Nanobody binding to an alphaproteobacterial lipoyl-binding domain

The target is a lipoyl-binding domain-containing protein from Alphaproteobacteria: MPIEIIMPKVDMDMDSGKLIAWHVGEGGKVEKGAPLFDIETDKAAMEIEAEADGHVHHRVAEGTVVPIGQPVAWLYAEGEAVGPPPTAAPAGSAGRGPV

The starting nanobody, numbered sequentially along its chain, is: QVQLVESGGGPVEAGGSLRLSCAASGRTFDLRAMAWFRQAPGKEREFLSVLFLRSGRASIADSVKGRFTMSRDPAKITVYLQMNGLKPEDTAVYYCAATSTKLFNKRNYDDDGLDWGQGTQVTVSS

A model of the two together, with the target as the first chain:
């Protein structure tokens, strides 16, 4: 359904990365290969490109530090219904309740 | 085959300001990022800042955050490093670098994917 956009691993010692900038706004349209967001770590910075055409939803805020492999947004096809973030089990639904 | 020319260096008193420029020419159509480094005598080359050309957004190293800012000319492939509150320890040769790749390595020792300028000297007197 929507494509999960994750924080990629760009260097060997990375546990997380900082999202520096979005190139498109919430719900914004992007084409495959276009710049989507910029990230940085202690050792590297990278421009991340869109893997397909679509609309970007559920973007994390600029300046957010995100663990590797965690979603930063989802890419929806033209006309695809936008619901809550898919499969990223939000901590709220299965979070640390009373132990 | 990208040529990078730094300018704007020179002597400056402590507390002063300088603006460095780096103009790119030649095969520039696929450049992705431009960056500033510096190297003081006897020290390793230090990353200062990188700017991705398509976003126009820059990242600045913590050591100079709040004093240095990086920007670009929207009409041409030229980047700037604005240096305020200069200190004697900022004395170094300042280098411009550029890459056509989406990945920029801040600790570039071998510069396999980087084009480098020849550098501009900044000398801060107390």
């Amino acid at each position: 359904m929507p494509i999960e956009i994750i924080m990629p691993k760009v260097d060997m010692d990375m546990d997380s990365g900082k999202l520096i900038a979005w190139h498109v706004g919430e719900g914004g349209k992007v084409e495959k290969g276009a710049p989507l967001f910029d990230i940085e770590t202690d050792k590297a910075a990278m421009e991340i490109e869109a893997e397909a055409d679509g609309h970007v939803h559920h973007r994390v805020a600029e300046g957010t530090v995100v663990p590797i492999g965690q979603p930063v947004a989802w890419l929806y096809a033209e006309g695809e219904a936008v619901g809550p973030p898919p499969t990223a089990a939000p901590a709220g639904s299965a979070g640390r309740g009373p132990v | 085959q990208v040529q990078l020319v730094e300018s704007g260096g020179g002597p400056v008193e402590a507390g002063g300001s300088l603006r460095l420029s780096c103009a790119a020419s030649g095969r520039t159509f696929d450049l992705r990022a431009m960056a500033w480094f510096r190297q003081a005598p006897g020290k390793e080359r230090e990353f200062l800042s990188v700017l991705f050309l398509r976003s126009g957004r820059a990242s600045i190293a913590d050591s100079v955050k709040g004093r240095f800012t990086m920007s670009r000319d929207p009409a041409k492939i030229t980047v700037y490093l604005q240096m305020n509150g200069l200190k004697p320890e900022d004395t170094a040769v300042y280098y411009c670098a550029a890459t056509s790749t989406k990945l920029f390595n801040k600790r570039n020792y071998d510069d396999d994917g980087l084009d480098w300028g020849q550098g501009t000297q900044v000398t801060v007197s107390s």

All structures and changes in binding described here are computed predictions, and none has been checked by measurement.

1. Does F52L/F104Y/R107H sacrifice predicted binding strength? Yes, a great deal of it. In the starting nanobody, F52 rests against target D38, A45, M46 and E47, F104 forms a backbone hydrogen bond with target A45, and R107 leans on target K43. The mutant cannot be placed reliably on the target, and no single replacement can be blamed. The starting design remains the running best.

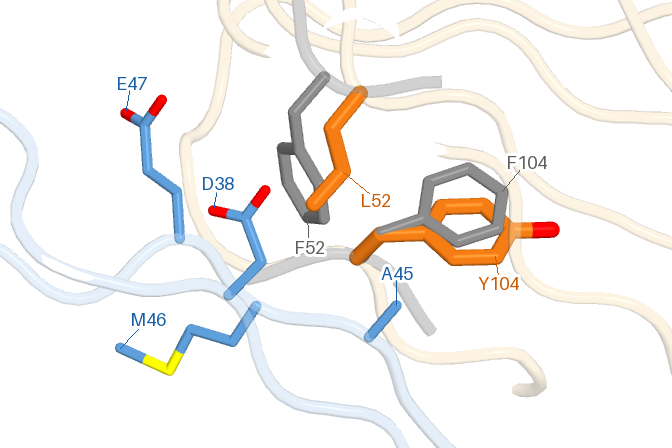
F52L and F104Y are shown with target D38, A45, M46 and E47, with old side chains gray, new ones orange and target residues blue. Throughout, dashed lines are the polar contacts of just the one model drawn; the text counts only contacts that most of the models share.

2. Is it true that K102L would leave binding to the target unaffected? Yes, predicted binding is essentially unaffected. Leucine keeps the backbone hydrogen bond to target E47, while its packing shifts from target M46 to E47 and E49. Nearby contacts are traded too: binder R32 and R54 lose their salt bridges to target E47, while binder L103 reaches target V10. The changes may offset one another, and K102 stays.

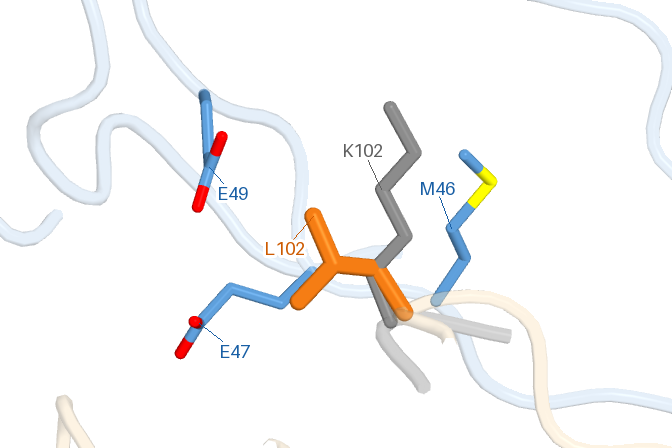
K102L is shown with target M46, E47 and E49.

3. Could F52I/R57S/K102F weaken the interaction with the target? Yes, it is predicted to weaken it greatly. The mutant removes the ring of binder F52, the arginine that touches target A21 and pairs with target E62, and the lysine lying against target M46. No dependable binding arrangement emerges, so the contacts cannot show which loss matters most. All three replacements are dropped.

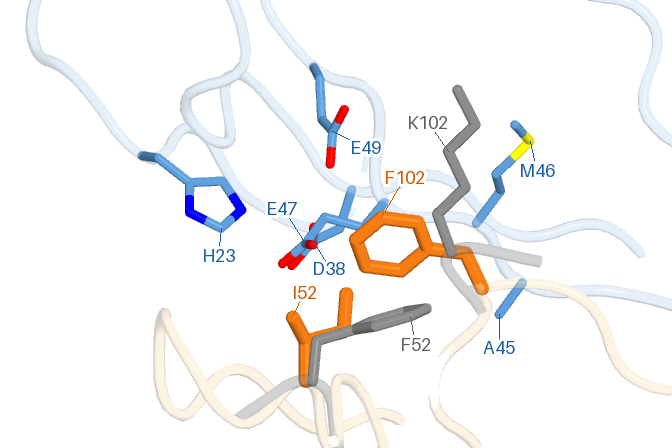
K102F and F52I are overlaid on the earlier design's pose, near target H23, D38, M46 and E47.

4. Where does S55D stand relative to the running best in binding the target? Far behind it, by prediction. Binder S55 forms a hydrogen bond with target D38, whereas the mutant has no trustworthy bound model. Aspartate would put a negative charge beside that acidic partner, so repulsion is a likely cause. Serine stays.

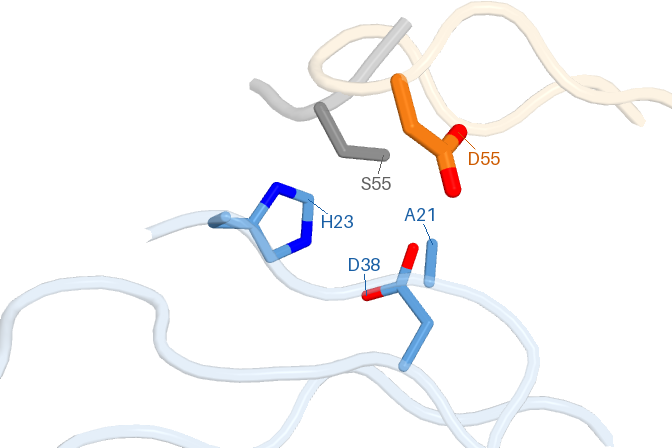
S55D is shown with target A21, H23 and D38.

5. Does N105R sacrifice predicted binding strength? No, predicted strength improves. The asparagine only grazes target K43, and the arginine only grazes target K43 and A44, while binder R107 stops packing against target K43. These contacts do not explain the gain, although extra positive charge may suit a largely acidic site. N105R enters the running best.

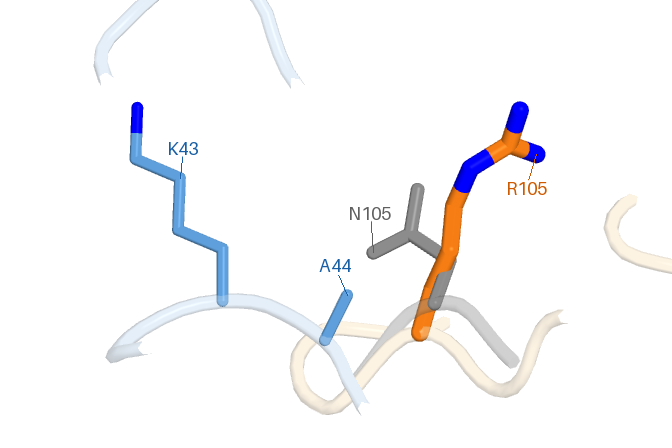
N105R is shown with target K43 and A44.

6. Is it true that F104L would leave binding unaffected? No, binding is expected to rise. The backbone hydrogen bond to target A45 survives. Elsewhere, binder V50 settles against target A45, and binder F52 exchanges contact with target E47 for contact with target I20. The smaller leucine may let its neighbors fit better, and it is carried forward.

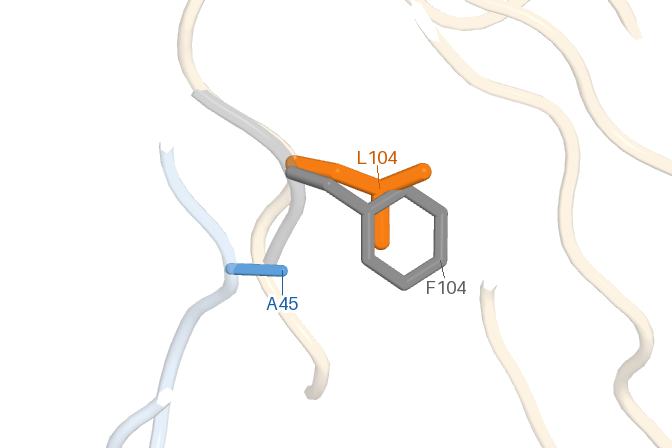
F104L is shown with target A45.

7. Could S55N/K102Y/R105E weaken the interaction? Yes, the prediction is a much weaker one. Binder N55 hydrogen-bonds to target H23, but the bond to target D38 is gone. Binder Y102 keeps the backbone link to target E47 and adds a hydrogen bond to target E49, while binder E105 stays at the fringe. The lost bond or the charge reversal may be costly, but neither is isolated. The mutant is discarded.

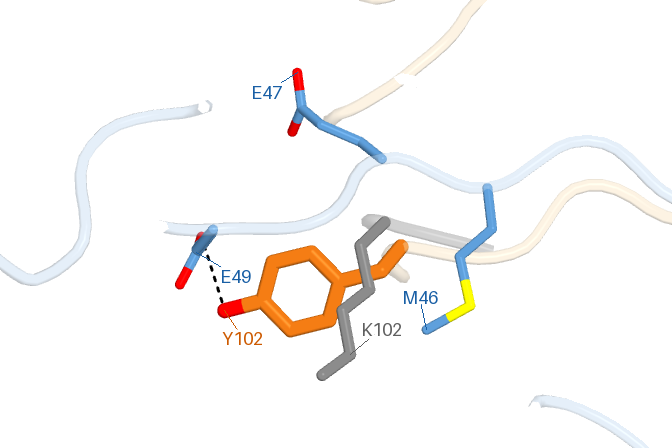
K102Y is shown with target M46, E47 and E49.

8. Where does F52Y stand relative to the running best? Far behind it in predicted binding. Binder F52 sits among target I20, D38, A45 and M46, and with tyrosine no convincing complex is found. The only addition is a hydroxyl at the tip of the ring, which may lack room or a suitable partner there. Phenylalanine stays.

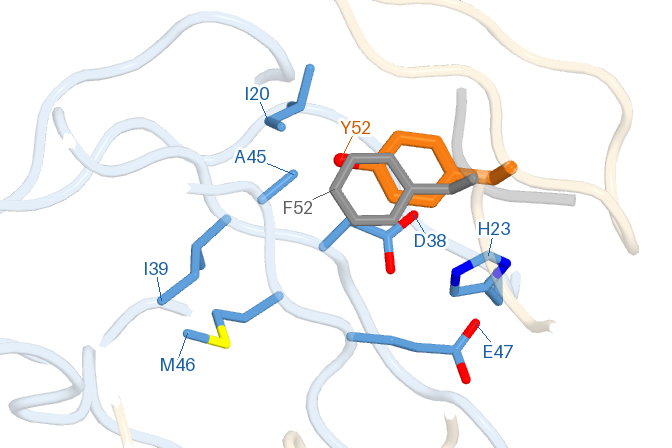
F52Y is shown with target residues including I20, D38, A45 and M46.

9. Does F52Y/R54K/R57Q sacrifice predicted binding strength? Yes, severely. In the running best, R54 lies against target P35 and forms a salt bridge with target E47, while R57 pairs with target E62. The mutant's position on the target is uncertain, and it is dropped. Because F52Y alone is already very damaging, this says little about the other two replacements.

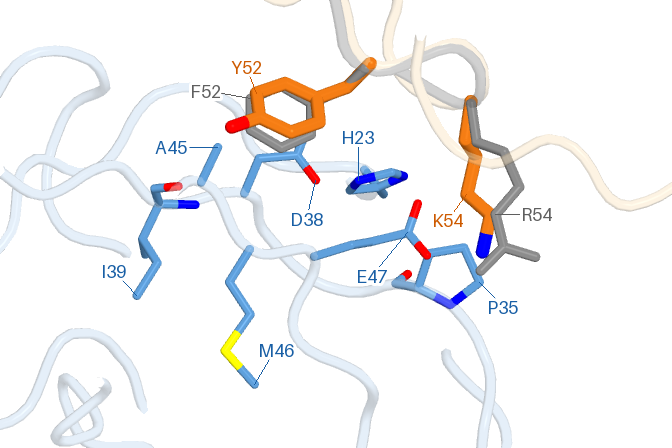
F52Y and R54K are overlaid on the earlier design's pose, near target P35, D38, M46 and E47.

10. Is it true that F52W would leave binding unaffected? Yes, computed binding is about the same. Tryptophan still covers target D38, A45 and M46, and touches target E47 instead of I20. Binder V50 and K106 lose packing against target A45 and D42 respectively, and binder S55 loses its hydrogen bond to target D38. A larger ring is tolerated, so size alone seems not to explain the tyrosine result. The running best is unchanged.

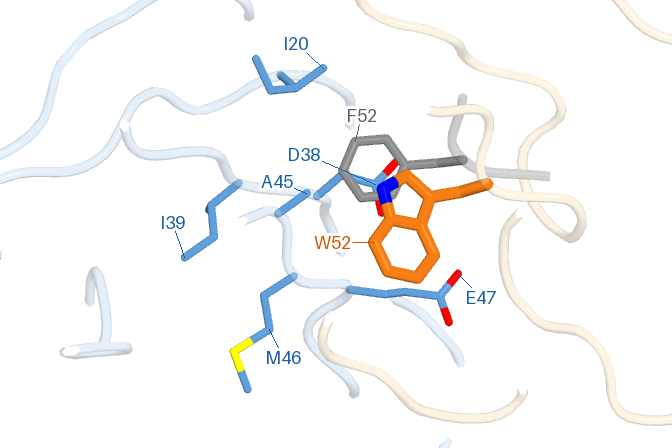
F52W is shown with target residues including I20, D38, M46 and E47.

11. Could R57K/S59R/L103F weaken the interaction? Yes, it is expected to weaken it sharply. Binder K57 and F103 keep their predecessors' contacts. At binder position 59, a hydrogen bond to target E40 becomes a salt bridge, but the arginine also presses against target I20 and approaches the positive target K18. Crowding or repulsion may outweigh the new pairing, though this replacement is not tested alone. None of the three is kept.

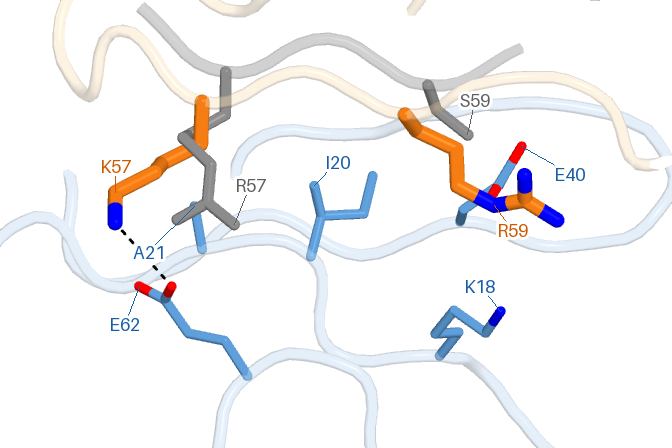
S59R and R57K are shown with target K18, I20, A21, E40 and E62.

12. Where does F52W/R57N/R107T stand relative to the running best? Ahead of it in predicted binding. Binder W52 sits as in mutant 10, and binder T107, like the arginine before it, merely brushes target K43. Binder position 57 leaves target A21 and E62 to rest on target H23, and binder K65 is no longer near the like-charged target K18. Since F52W alone is neutral, the gain probably involves one or both of its companions. All three are carried forward.

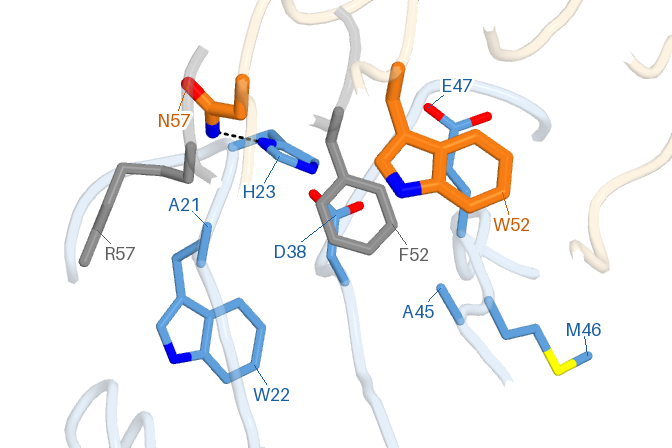
F52W and R57N are shown with target residues including A21, H23, D38 and M46.

13. Does S55D/L104I/R105I sacrifice predicted binding strength? Yes, by a wide margin. Binder D55 gains a hydrogen bond to target H23 but lies near the acidic target D38 and E47. Binder I104 keeps the backbone bond to target A45, and binder I105 remains peripheral. Repulsion at position 55 would agree with mutant 4, although the other replacements may add to the loss. The mutant is set aside.

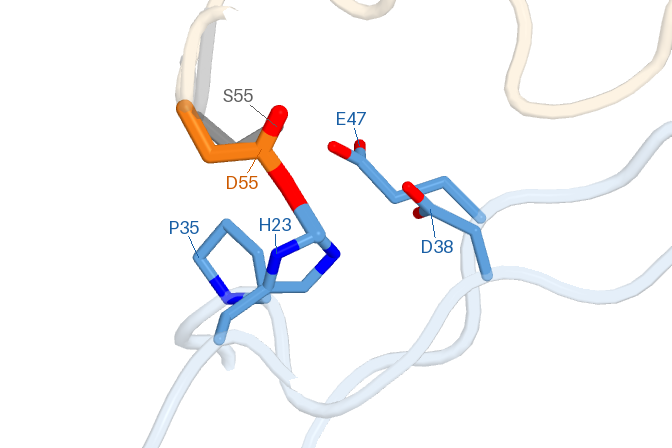
S55D is shown with target H23, P35, D38 and E47.

14. Is it true that N57T would leave binding unaffected? Yes, the prediction is essentially unchanged. Threonine rests on target H23 as asparagine does, and adds a hydrogen bond to it. Such a bond may do little more than replace one made with water. N57 stays.

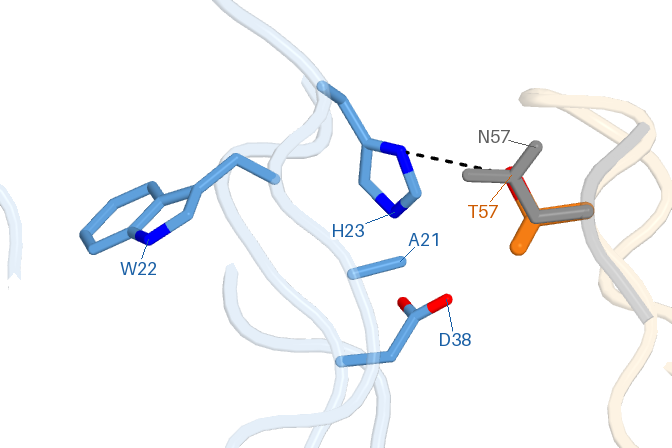
N57T is shown with target A21, W22, H23 and D38.

15. Could V50F weaken the interaction? Yes, the modelled interaction is far weaker. Valine hardly reaches target E40 and A45, whereas phenylalanine presses against both, and binder S55 and N57 lose their packing against target H23. The bulky ring may act as a wedge that shifts the neighboring loop. Valine stays.

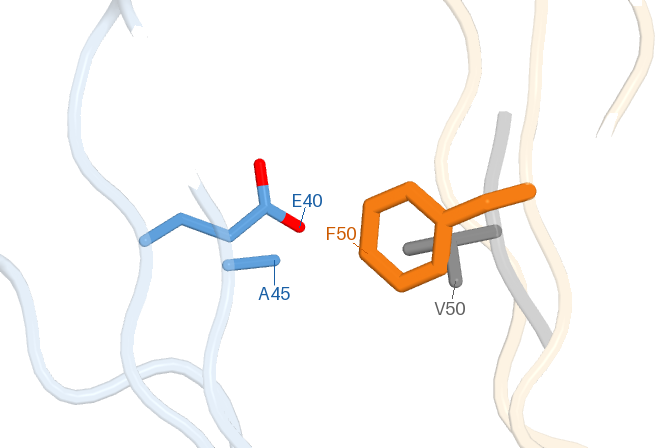
V50F is shown with target E40 and A45.

16. Where does R54D/N57G/L104Y stand relative to the running best? Far behind it, by prediction. Binder R54 forms salt bridges with target E47 and E49, hydrogen-bonds to the backbone of target G33 and lies against target P35. Aspartate would probably be repelled there, while glycine removes the side chain resting on target H23. With no reliable bound model, the three effects remain unresolved, and the mutant is dropped.

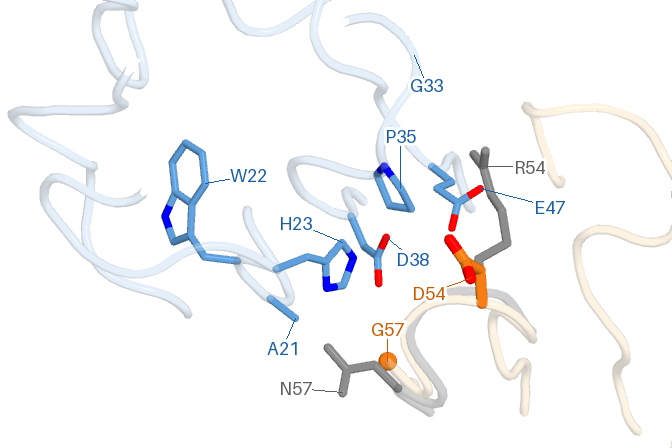
R54D and N57G are overlaid on the earlier design's pose, near target H23, G33, P35 and E47.

17. Does S59Y sacrifice predicted binding strength? Yes, a large amount. Tyrosine still hydrogen-bonds to target E40 and also packs against it, so the contacts do not explain the loss. Together with the arginine in mutant 11, it suggests that this position has room only for a small side chain. Serine stays.

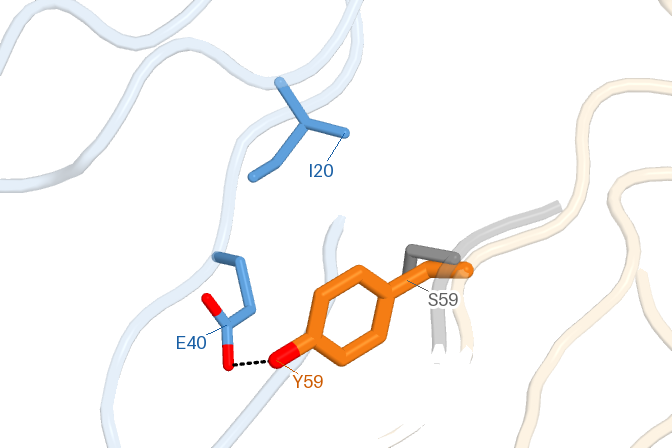
S59Y is shown with target I20 and E40.

18. Is it true that R54N would leave binding unaffected? No, predicted binding drops steeply. The short, neutral asparagine only skims target P35 and E47, giving up the salt bridges to target E47 and E49 and the hydrogen bond to target G33. Binder N57 also shifts from target H23 to A21, and binder K65 again nears target K18. Arginine's reach and charge appear to anchor this loop, and R54 stays.

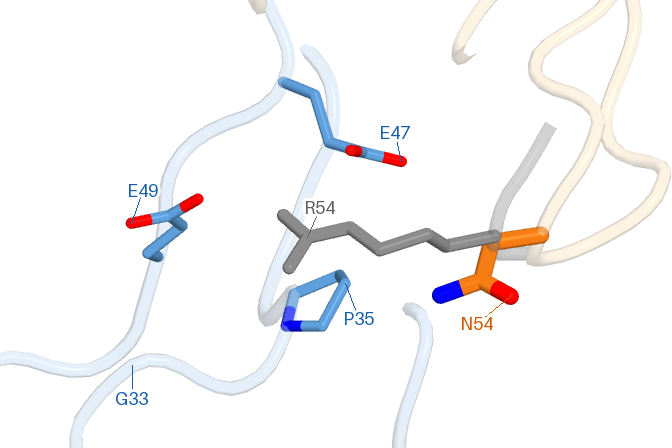
R54N is shown with target G33, P35, E47 and E49.

19. Could S55T weaken the interaction? Unlikely; it is predicted to strengthen it. Serine packs against target H23, and threonine keeps that contact while also reaching target P35. Its extra methyl group plausibly fills a small gap beside the proline without bringing charge near target D38 and E47. S55T is kept.

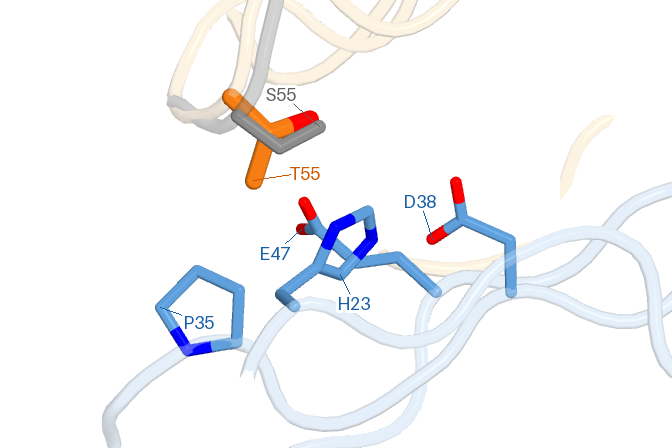
S55T is shown with target H23, P35, D38 and E47.

The best design overall is mutant 19, which carries F52W/S55T/R57N/F104L/N105R/R107T and has a confidently modelled interface. It is predicted to bind far better than the starting nanobody.

Its sequence is: QVQLVESGGGPVEAGGSLRLSCAASGRTFDLRAMAWFRQAPGKEREFLSVLWLRTGNASIADSVKGRFTMSRDPAKITVYLQMNGLKPEDTAVYYCAATSTKLLRKTNYDDDGLDWGQGTQVTVSS

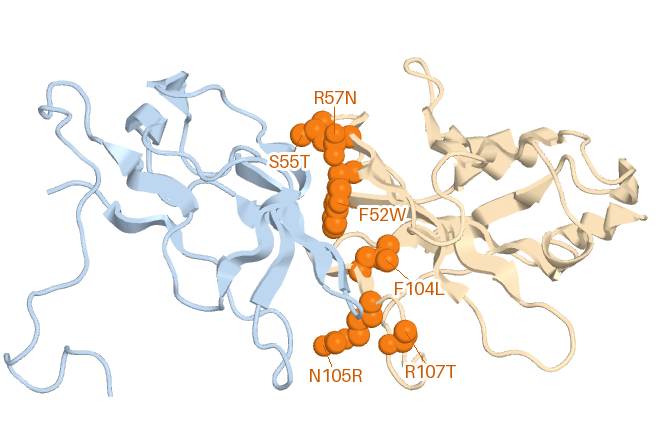
The final complex is shown with the target pale blue, the binder pale orange and the side chains that differ from the start as orange spheres.

The predictions favor a binder that lays an aromatic ring over target A45 and M46 and meets the surrounding acidic residues with positive or neutral polar groups. Binder position 52 suits phenylalanine or tryptophan, and position 54 favors arginine, which joins binder R32 in pairing with target E47 and E49. Threonine is preferred at binder position 55, asparagine and threonine serve about equally at 57, and small residues suit 50 and 59.

In the binder's CDR3 loop, K102, L104 and K106 form backbone hydrogen bonds with target E47, A45 and K43 respectively, and K106 also pairs with target E40. The roles of binder R32 and K106 rest on modelled contacts alone, since neither is replaced. Leucine is favored over phenylalanine at binder position 104, and arginine over asparagine at 105.

The predictions argue against tyrosine at binder position 52, shortening and neutralizing R54, negative charge at 55, and bulk at 50 or 59, even when the larger side chain adds contacts.